The target is a metalloregulator ArsR/SmtB family transcription factor from Ectobacillus ponti, possibly a single domain of it.

Target sequence: MAISKERFEEVADQLRVLSHPTRLQIMSLLFQNEKMNVSTIHATLDIPQSTASQHISKLKSAGLVQGTRDGLEILYEVNKENVQELKQAIQKAS

Starting nanobody, numbered sequentially along the chain: QVQLVETGGGLVQPGGSLRLSCTASGFTFSLGADTWYRQAPGKQRELVAVIFEPLGYTNYTDSVRGRFTISRDNTKNMVYLQMNSLKPEDTAVYYCNVPGGDSWGQGTQVTVSS

A model of the two together, with the target as the first chain:
């Protein structure tokens, strides 16, 4: 078992970030649609755009979501490698 | 348009068990967070359980933790809520919902009474 202190802290932060219904809704949309900008996310969830941006920022900071610039907008997607590692950590702790 | 159908409710004695089922038309549960809510008379709808299957993540409101289990059967496109050790305070109409869904089904009534 070679899980560093830094990895434990990262997993704890990711789980804390996922403990919010709106952030789970955003993750669900990004799994379903691959890439989305904030305008589409907030409109689909019927929440203020500033609210969507704040939650996306928290998901990005936790490494669960990544953004790629496409012209004047940013397209967000799931960080597949980090999410797969989190899934494995969740399975080991259960 | 997503249409949700909840089934499995009924009248049960305290300590009993029920299994609720949720089916959806026009939607596949496999890629998102699925939720169960409940609404008692005169109260606001409250979150009961969530499953986010891509991560194997589940969570519950404190009053049902350890008694209720949310699960999903991807082959049948169904979401379940197994309710054990039911108490009178669990009496409510239970609803399932999905991300981005602004439609609610009729719900299924659960009544726990001796």

All structures and binding changes described here were predicted by computation, and none was confirmed by experiment.

## Candidate 1

The binder's Gly32 went to Asp, Phe52 to Leu, Leu55 to Val and Tyr57 to Trp. Predicted binding was weaker than for the starting design, which remained the running best. Originally, Phe52 in CDR2 lay against the target's Leu24, Met27, Ser28 and Phe31, while Tyr57 hydrogen-bonded to target Ser19. Leucine offers less surface than phenylalanine and tryptophan lacks tyrosine's hydroxyl, but the candidate could not be placed reliably, so these were only possible causes.

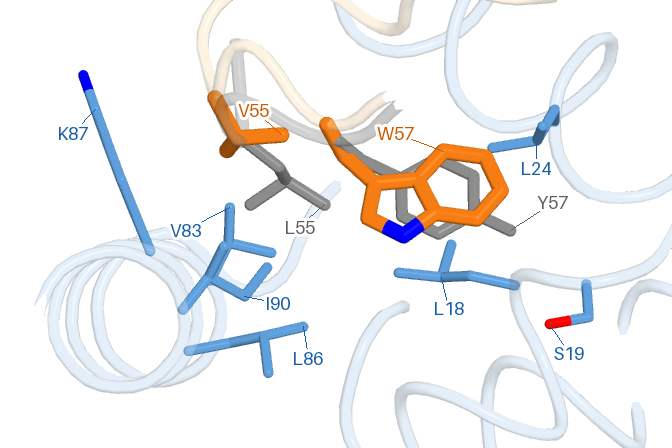
Tyr57 to Trp and Leu55 to Val, overlaid on the earlier pose near target Ser19, Leu24 and Leu86, with old side chains gray, new ones orange and target residues blue. In every panel, a dashed line is a polar contact in that particular model; the discussion ignores those that don't recur across predictions.

## Candidate 2

Gly32 to Ser, Phe52 to Tyr, Leu55 to Tyr and Pro99 to Thr together scored below the starting design and were dropped. No dependable binding arrangement emerged. The binder's Leu55 had rested against target Val83, Leu86 and Lys87, and Pro99 in CDR3 against Gln25 and Ser28. The new tyrosines may have brought too much bulk and polarity to largely hydrophobic surfaces.

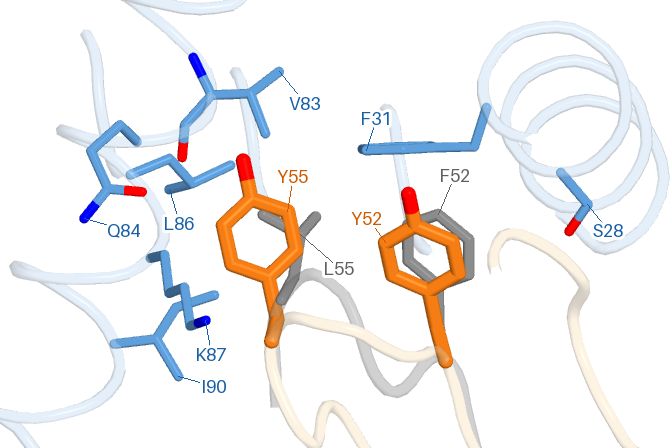
Leu55 to Tyr and Phe52 to Tyr, overlaid on the earlier pose beside target Phe31, Val83 and Leu86.

## Candidate 3

Ser30 to Asp, Leu31 to Phe and Gly32 to Lys in CDR1 came with Leu55 to Val. Computed binding went up sharply, making this the running best.

The binder's position 30, previously without a steady partner, gained a backbone hydrogen bond to target Gln32, while positions 31 and 32 still only grazed the target. The shorter Val55 kept target Leu86 and Lys87 and traded Val83 for Ile90. Binder Phe29, Phe52 and Pro99 reached target Leu29, Leu18 and Pro21 respectively, although Ala33 lost its backbone hydrogen bond to Ser28. A better overall fit seemed likelier than one decisive contact, especially as Val55 had also appeared in candidate 1.

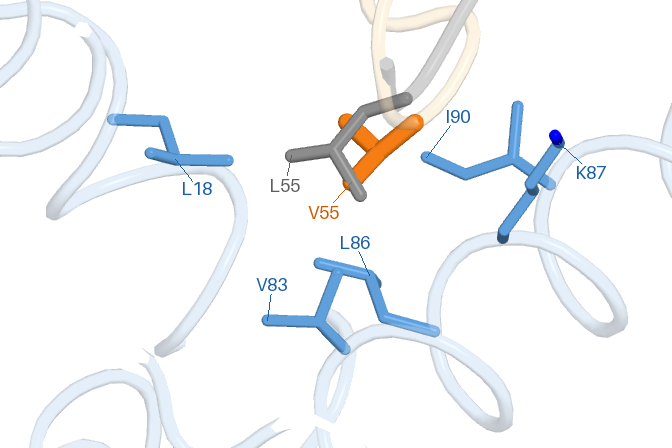
Leu55 to Val among target Val83, Leu86, Lys87 and Ile90.

## Candidate 4

Phe52 to Tyr with Tyr57 to Phe was far inferior to the running best by the score, and neither was kept. The binder's Phe52 had covered target Leu18, Leu24, Met27 and Phe31, and Tyr57 had lain along Leu15, Leu18 and Ser19. The new placement was uncertain. A hydroxyl added at 52 could be costly, since burying one without a partner sacrifices its bonds to water.

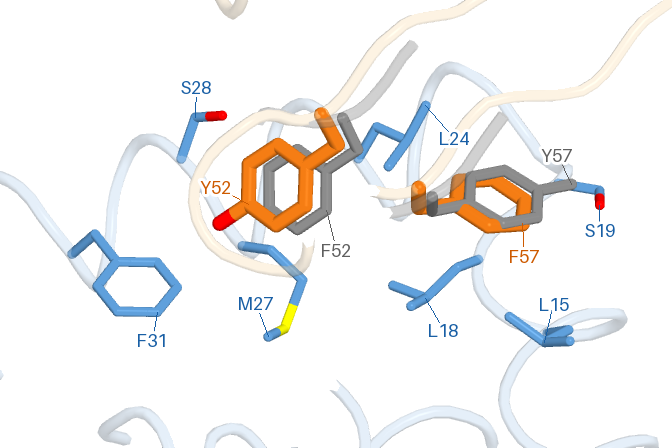
Phe52 to Tyr and Tyr57 to Phe near target Leu18, Ser19, Leu24 and Met27.

## Candidate 5

Two CDR1 replacements, Phe29 to Pro and Ala33 to Val, were predicted to diminish binding greatly and were discarded. The binder's Phe29 had touched target Leu29, Gln32 and Leu45, and Ala33 had touched Leu24. Proline removes the aromatic ring and restricts the backbone, which might have disturbed the loop, though no trustworthy model of the complex was available to show it.

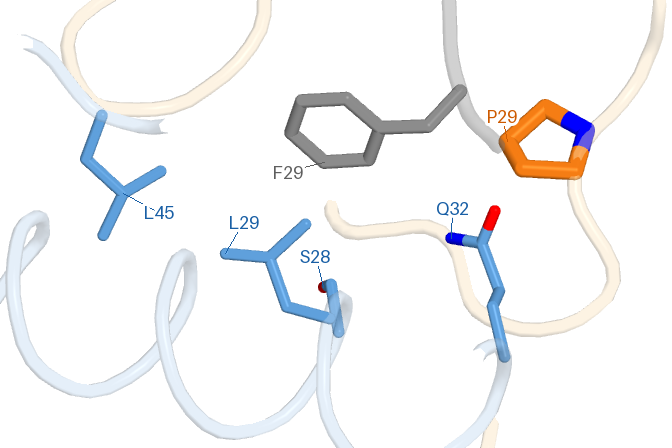
Phe29 to Pro, overlaid on the earlier pose next to target Leu29, Gln32 and Leu45.

## Candidate 6

With Val55 to Leu and Pro99 to Leu, computed binding fell steeply, so the running best stood. The binder shifted on the target. Leu55 regained target Val83 at the expense of Ile90, and Leu99 met Gln25 and Leu45, giving up proline's contacts with Pro21 and Leu24 and its backbone hydrogen bond to Gln25. Binder Asp34 gained a hydrogen bond to target Gln32, but Asp30 lost its own. The larger side chains may together have favored a poorer position.

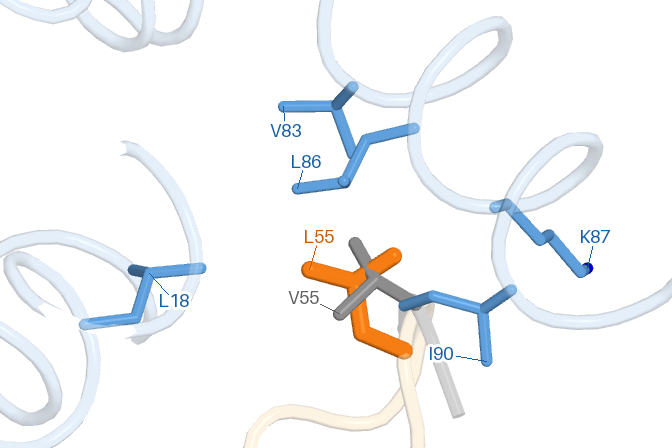
Val55 to Leu beside target Val83, Leu86, Lys87 and Ile90.

## Candidate 7

Pro99 to Gln and Gly100 to Asn, both in CDR3, scored far below the running best and were set aside. Asn100 sat closer against target Gln25 than glycine had, but Gln99 merely brushed Ser28 and Leu29. The hydrophobic contacts with target Pro21 and Leu24 were gone, as were the backbone hydrogen bonds from binder positions 99 and 30. A polar amide was probably a poor substitute for proline's nonpolar ring.

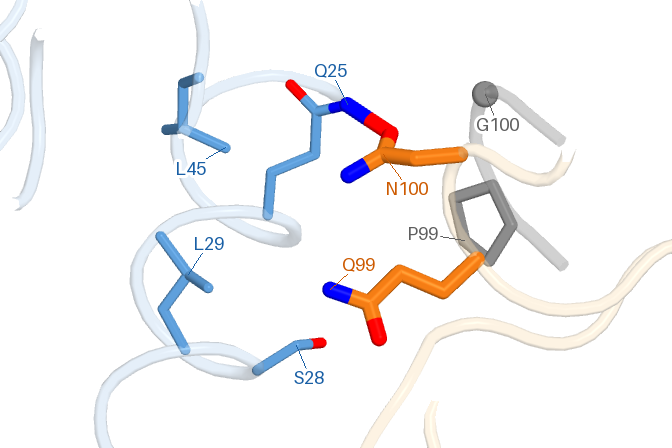
Pro99 to Gln and Gly100 to Asn near target Gln25, Ser28 and Leu29, with the old binder overlaid on the new pose.

## Candidate 8

Gly56 to Pro in CDR2 and Gly100 to Ser in CDR3 made predicted binding much weaker and were not retained. The candidate found no convincing position. These binder glycines had only skimmed the target, Gly56 at Ile90 and Gly100 at Pro21 and Gln25, so lost contacts explained little. Glycine permits backbone angles that other residues resist, and the loops may have needed that freedom.

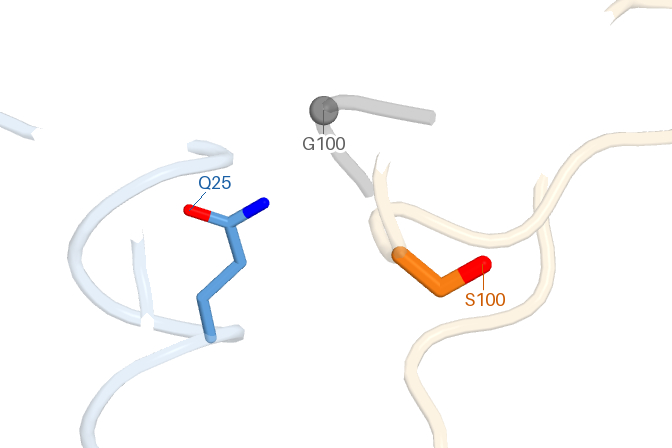
Gly100 to Ser, overlaid on the earlier pose by target Gln25.

## Candidate 9

Val50 went to Phe, Phe52 to Ala, Tyr57 to Asp and Gly100 to Lys. The combination was predicted to diminish binding severely and was abandoned. Its placement was unreliable, but it had removed both binder rings covering the target's hydrophobic patch around Leu18. Alanine is too short to fill that space, and aspartate is costly to bury against leucines. Positions 50 and 100 had made only glancing contact.

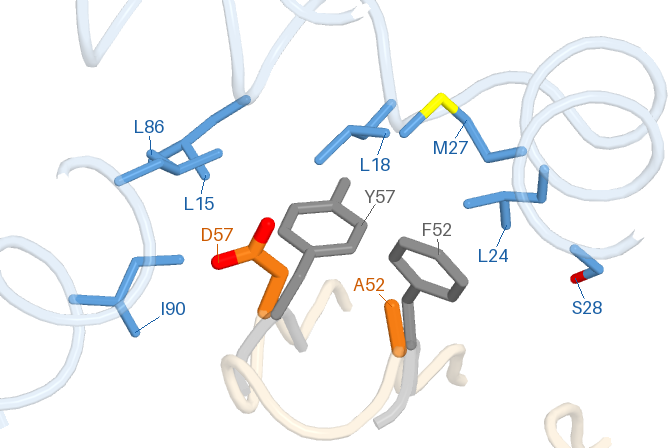
Tyr57 to Asp and Phe52 to Ala, overlaid on the earlier pose against target Leu15, Leu18, Leu24 and Met27.

## Candidate 10

The binder's Phe31 went to Asn and Pro99 to Leu. The pair was predicted to boost binding, and this became the running best.

Where phenylalanine had been marginal, Asn31 made a backbone hydrogen bond to target Ser28 and lay against the target's Phe31. Leu99 touched target Pro21, Leu24 and Gln25, though without proline's hydrogen bond. Binder Glu53 gained a salt bridge and a backbone hydrogen bond to target Lys87. These gains apparently outweighed the lost contacts from binder Phe29 to Leu29, Asp30 to Gln32 and Phe52 to Leu18. Leu99 had sat differently in candidate 6, suggesting that its value depended on the other loops.

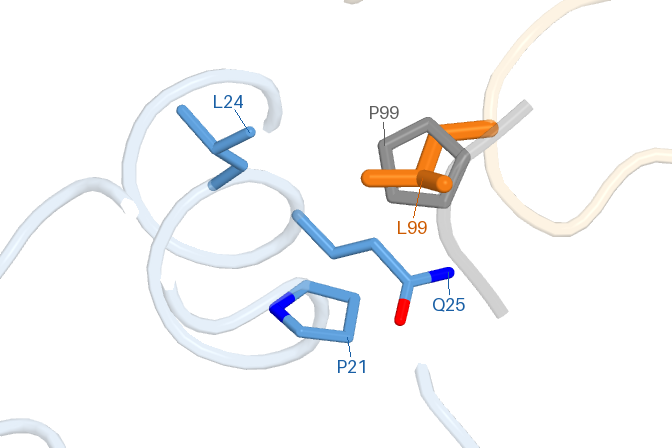
Pro99 to Leu against target Pro21, Leu24 and Gln25.

## Candidate 11

Predicted binding was far weaker after Pro54 to Ser and Tyr57 to Val, and both were dropped. The binder's Pro54 had leaned on target Phe31, and Tyr57 on Leu18 and Leu24. No credible arrangement was found for the candidate. Serine gives up proline's rigidity and nonpolar face, while valine may have been too short to reach the leucines.

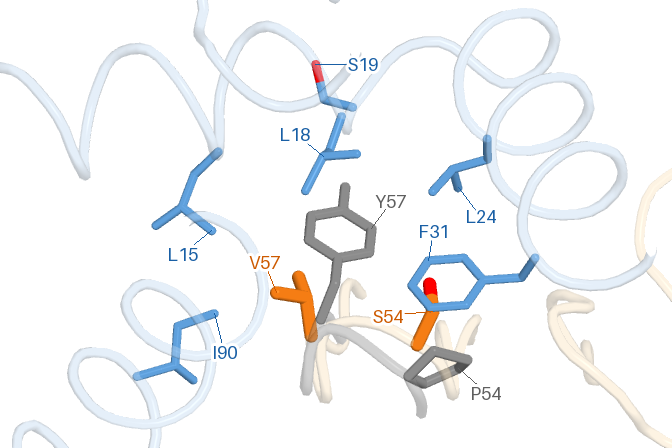
Tyr57 to Val and Pro54 to Ser, overlaid on the earlier pose near target Leu18, Leu24 and Phe31.

## Candidate 12

Lys32 to Asn with Tyr57 to Met proved inferior by the score, leaving the running best unchanged. Binder Asn32 hydrogen-bonded to target Gln32, which lysine had hardly reached. Met57 kept target Leu18 and Leu24 and added Leu15, while Val55 exchanged Leu86 for Leu18. These contacts did not explain the decline, though a flexible methionine may pay more to settle in place than a ring does.

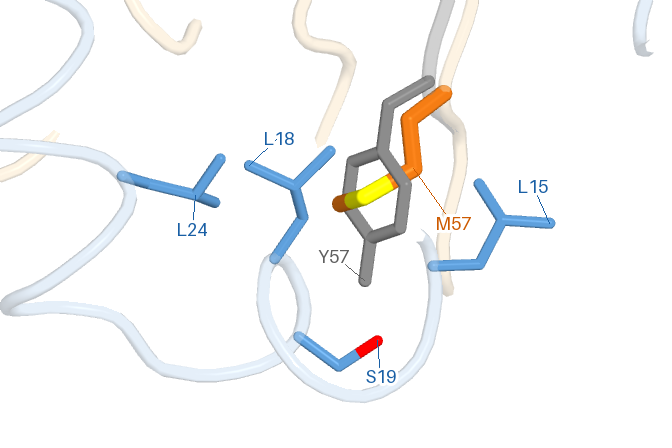
Tyr57 to Met beside target Leu15, Leu18, Ser19 and Leu24.

## Candidate 13

Computed binding went down heavily with Phe52 to Tyr and Tyr57 to Ile, which were not carried forward. The binder's Phe52 had been nestled among target Leu24, Met27, Ser28 and Phe31, with Tyr57 alongside on Leu18 and Leu24. As in candidates 2 and 4, a design with Tyr52 could not be positioned with confidence. That hinted at an unwelcome hydroxyl, although the replacement was never tried alone.

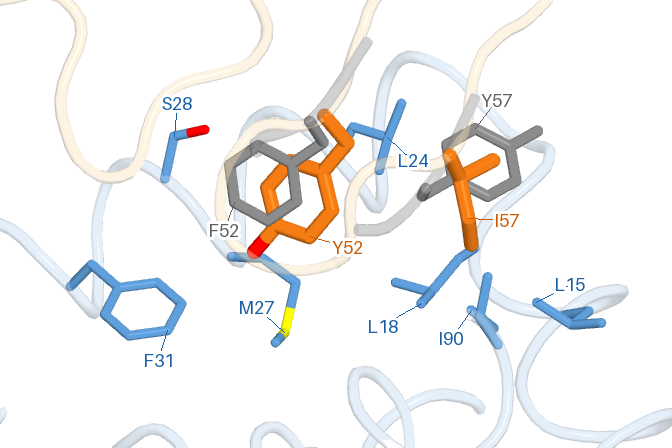
Phe52 to Tyr and Tyr57 to Ile near target Leu18, Leu24, Met27 and Phe31.

## Candidate 14

Tyr57 to Glu and Gly100 to Glu scored far below the running best and were discarded. The complex was too uncertain to reveal new contacts. In the earlier arrangement, a glutamate at binder position 57 would have faced target Leu18 and Leu24, which cannot compensate for its charge. Gly100 had only brushed target Gln25, so backbone freedom may again have mattered there.

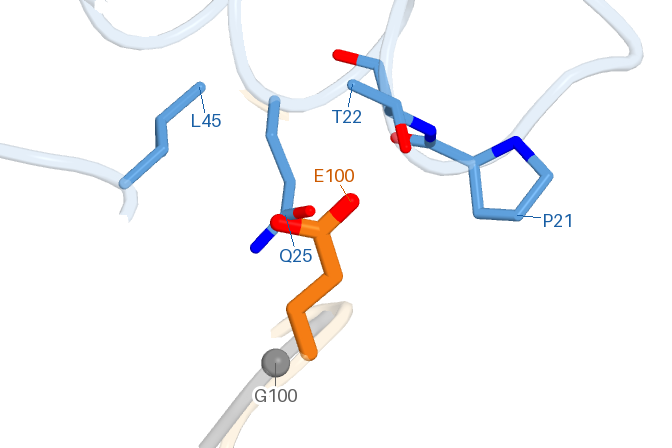
Gly100 to Glu, overlaid on the earlier pose near target Pro21, Thr22 and Gln25.

## Candidate 15

Lys32 to Tyr and Ala33 to Val made predicted binding stronger, and the candidate took over as the running best.

The binder's Tyr32 lay against target Gln32, offering a flat ring where lysine had made only passing contact. Val33 reached target Leu24, whereas alanine had just grazed Ser28. Tyr57 also recovered its hydrogen bond to target Ser19, although Val55 lost Leu86 and Leu99 lost Leu24. Closer CDR1 packing plausibly helped. Val33 had also been in candidate 5, so that decline may have owed more to Pro29.

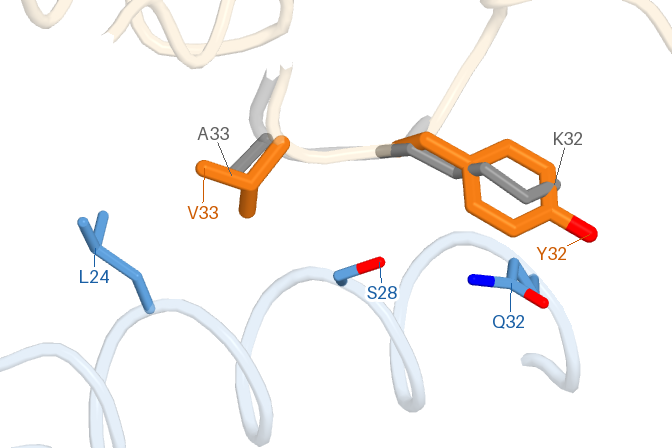
Lys32 to Tyr and Ala33 to Val beside target Leu24, Ser28 and Gln32.

## Candidate 16

Tyr32 to Trp, Tyr57 to Phe, Leu99 to Ile and Gly100 to Met were together far inferior by the score, and none was kept. Binder Trp32 spread across target Ser28, Phe31 and Gln32, Ile99 added a backbone hydrogen bond to Gln25, and Met100 reached Ser28 and Leu29. Phe57, however, lost target Leu24 and the hydrogen bond to Ser19. Those losses, or giving up Gly100, may have outweighed the added contacts.

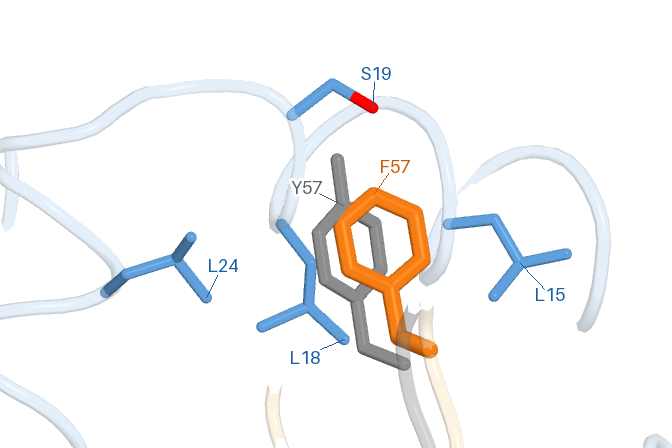
Tyr57 to Phe near target Leu18, Ser19 and Leu24.

## Candidate 17

Asp30 to Arg and Asp102 to Lys left computed binding essentially unchanged, so the running best stayed. Neither binder position touched the target steadily before or after, which probably explained why reversing both charges mattered so little. A new hydrogen bond from binder Tyr32 to target Gln32 brought no clear predicted benefit.

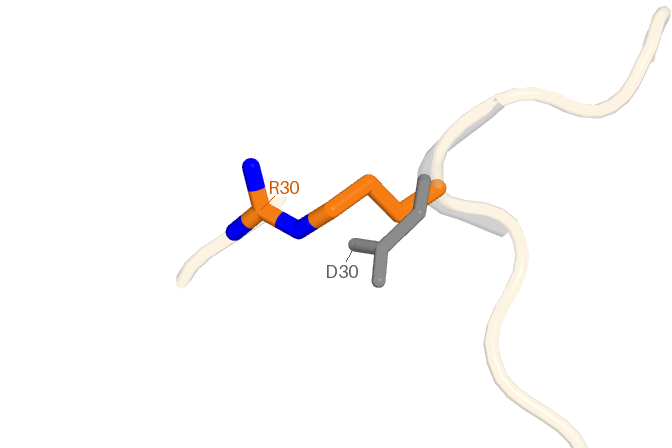
Asp30 to Arg, with no target residue close enough to be drawn.

## The design and its target

Candidate 15 was the best overall, scoring far above the start with a confidently predicted interface. It carried Ser30 to Asp, Leu31 to Asn, Gly32 to Tyr, Ala33 to Val, Leu55 to Val and Pro99 to Leu.

Final sequence: QVQLVETGGGLVQPGGSLRLSCTASGFTFDNYVDTWYRQAPGKQRELVAVIFEPVGYTNYTDSVRGRFTISRDNTKNMVYLQMNSLKPEDTAVYYCNVLGGDSWGQGTQVTVSS

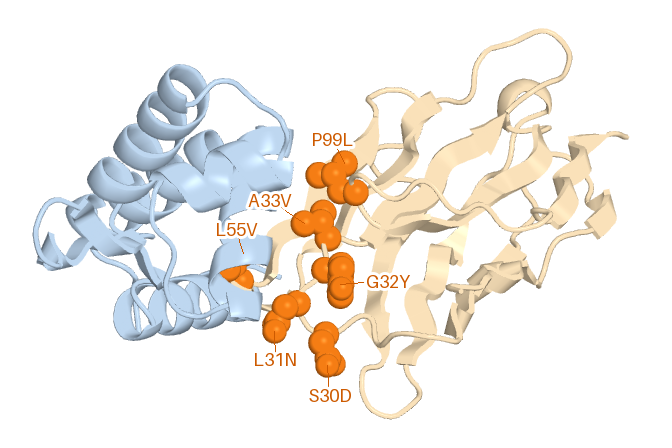
The final complex, with the target pale blue, the binder pale orange and side chains that differ from the start as orange spheres.

Because replacements always came in groups, the preferences at single positions were inferences. The predictions favored a hydrophobic center, with binder Phe52 against target Leu24, Met27, Ser28 and Phe31, and Tyr57 covering Leu18 and Leu24 while hydrogen-bonding to Ser19. Around these, they favored aliphatic side chains: Val33 on target Leu24, Pro54 on Phe31, Val55 on Phe31 and Val83, and Leu99 on Pro21 and Gln25. At the rim, they favored the small polar Asn31 with its backbone bond to target Ser28, the Tyr32 ring against Gln32, and the acidic Glu53 paired with Lys87.

Every candidate that replaced Phe52, Tyr57 or Gly100 had weaker predicted binding, so the predictions favored keeping all three. They also argued against charge facing the target's leucines, prolines at binder positions 29 or 56, and bulk added simply to make more contacts.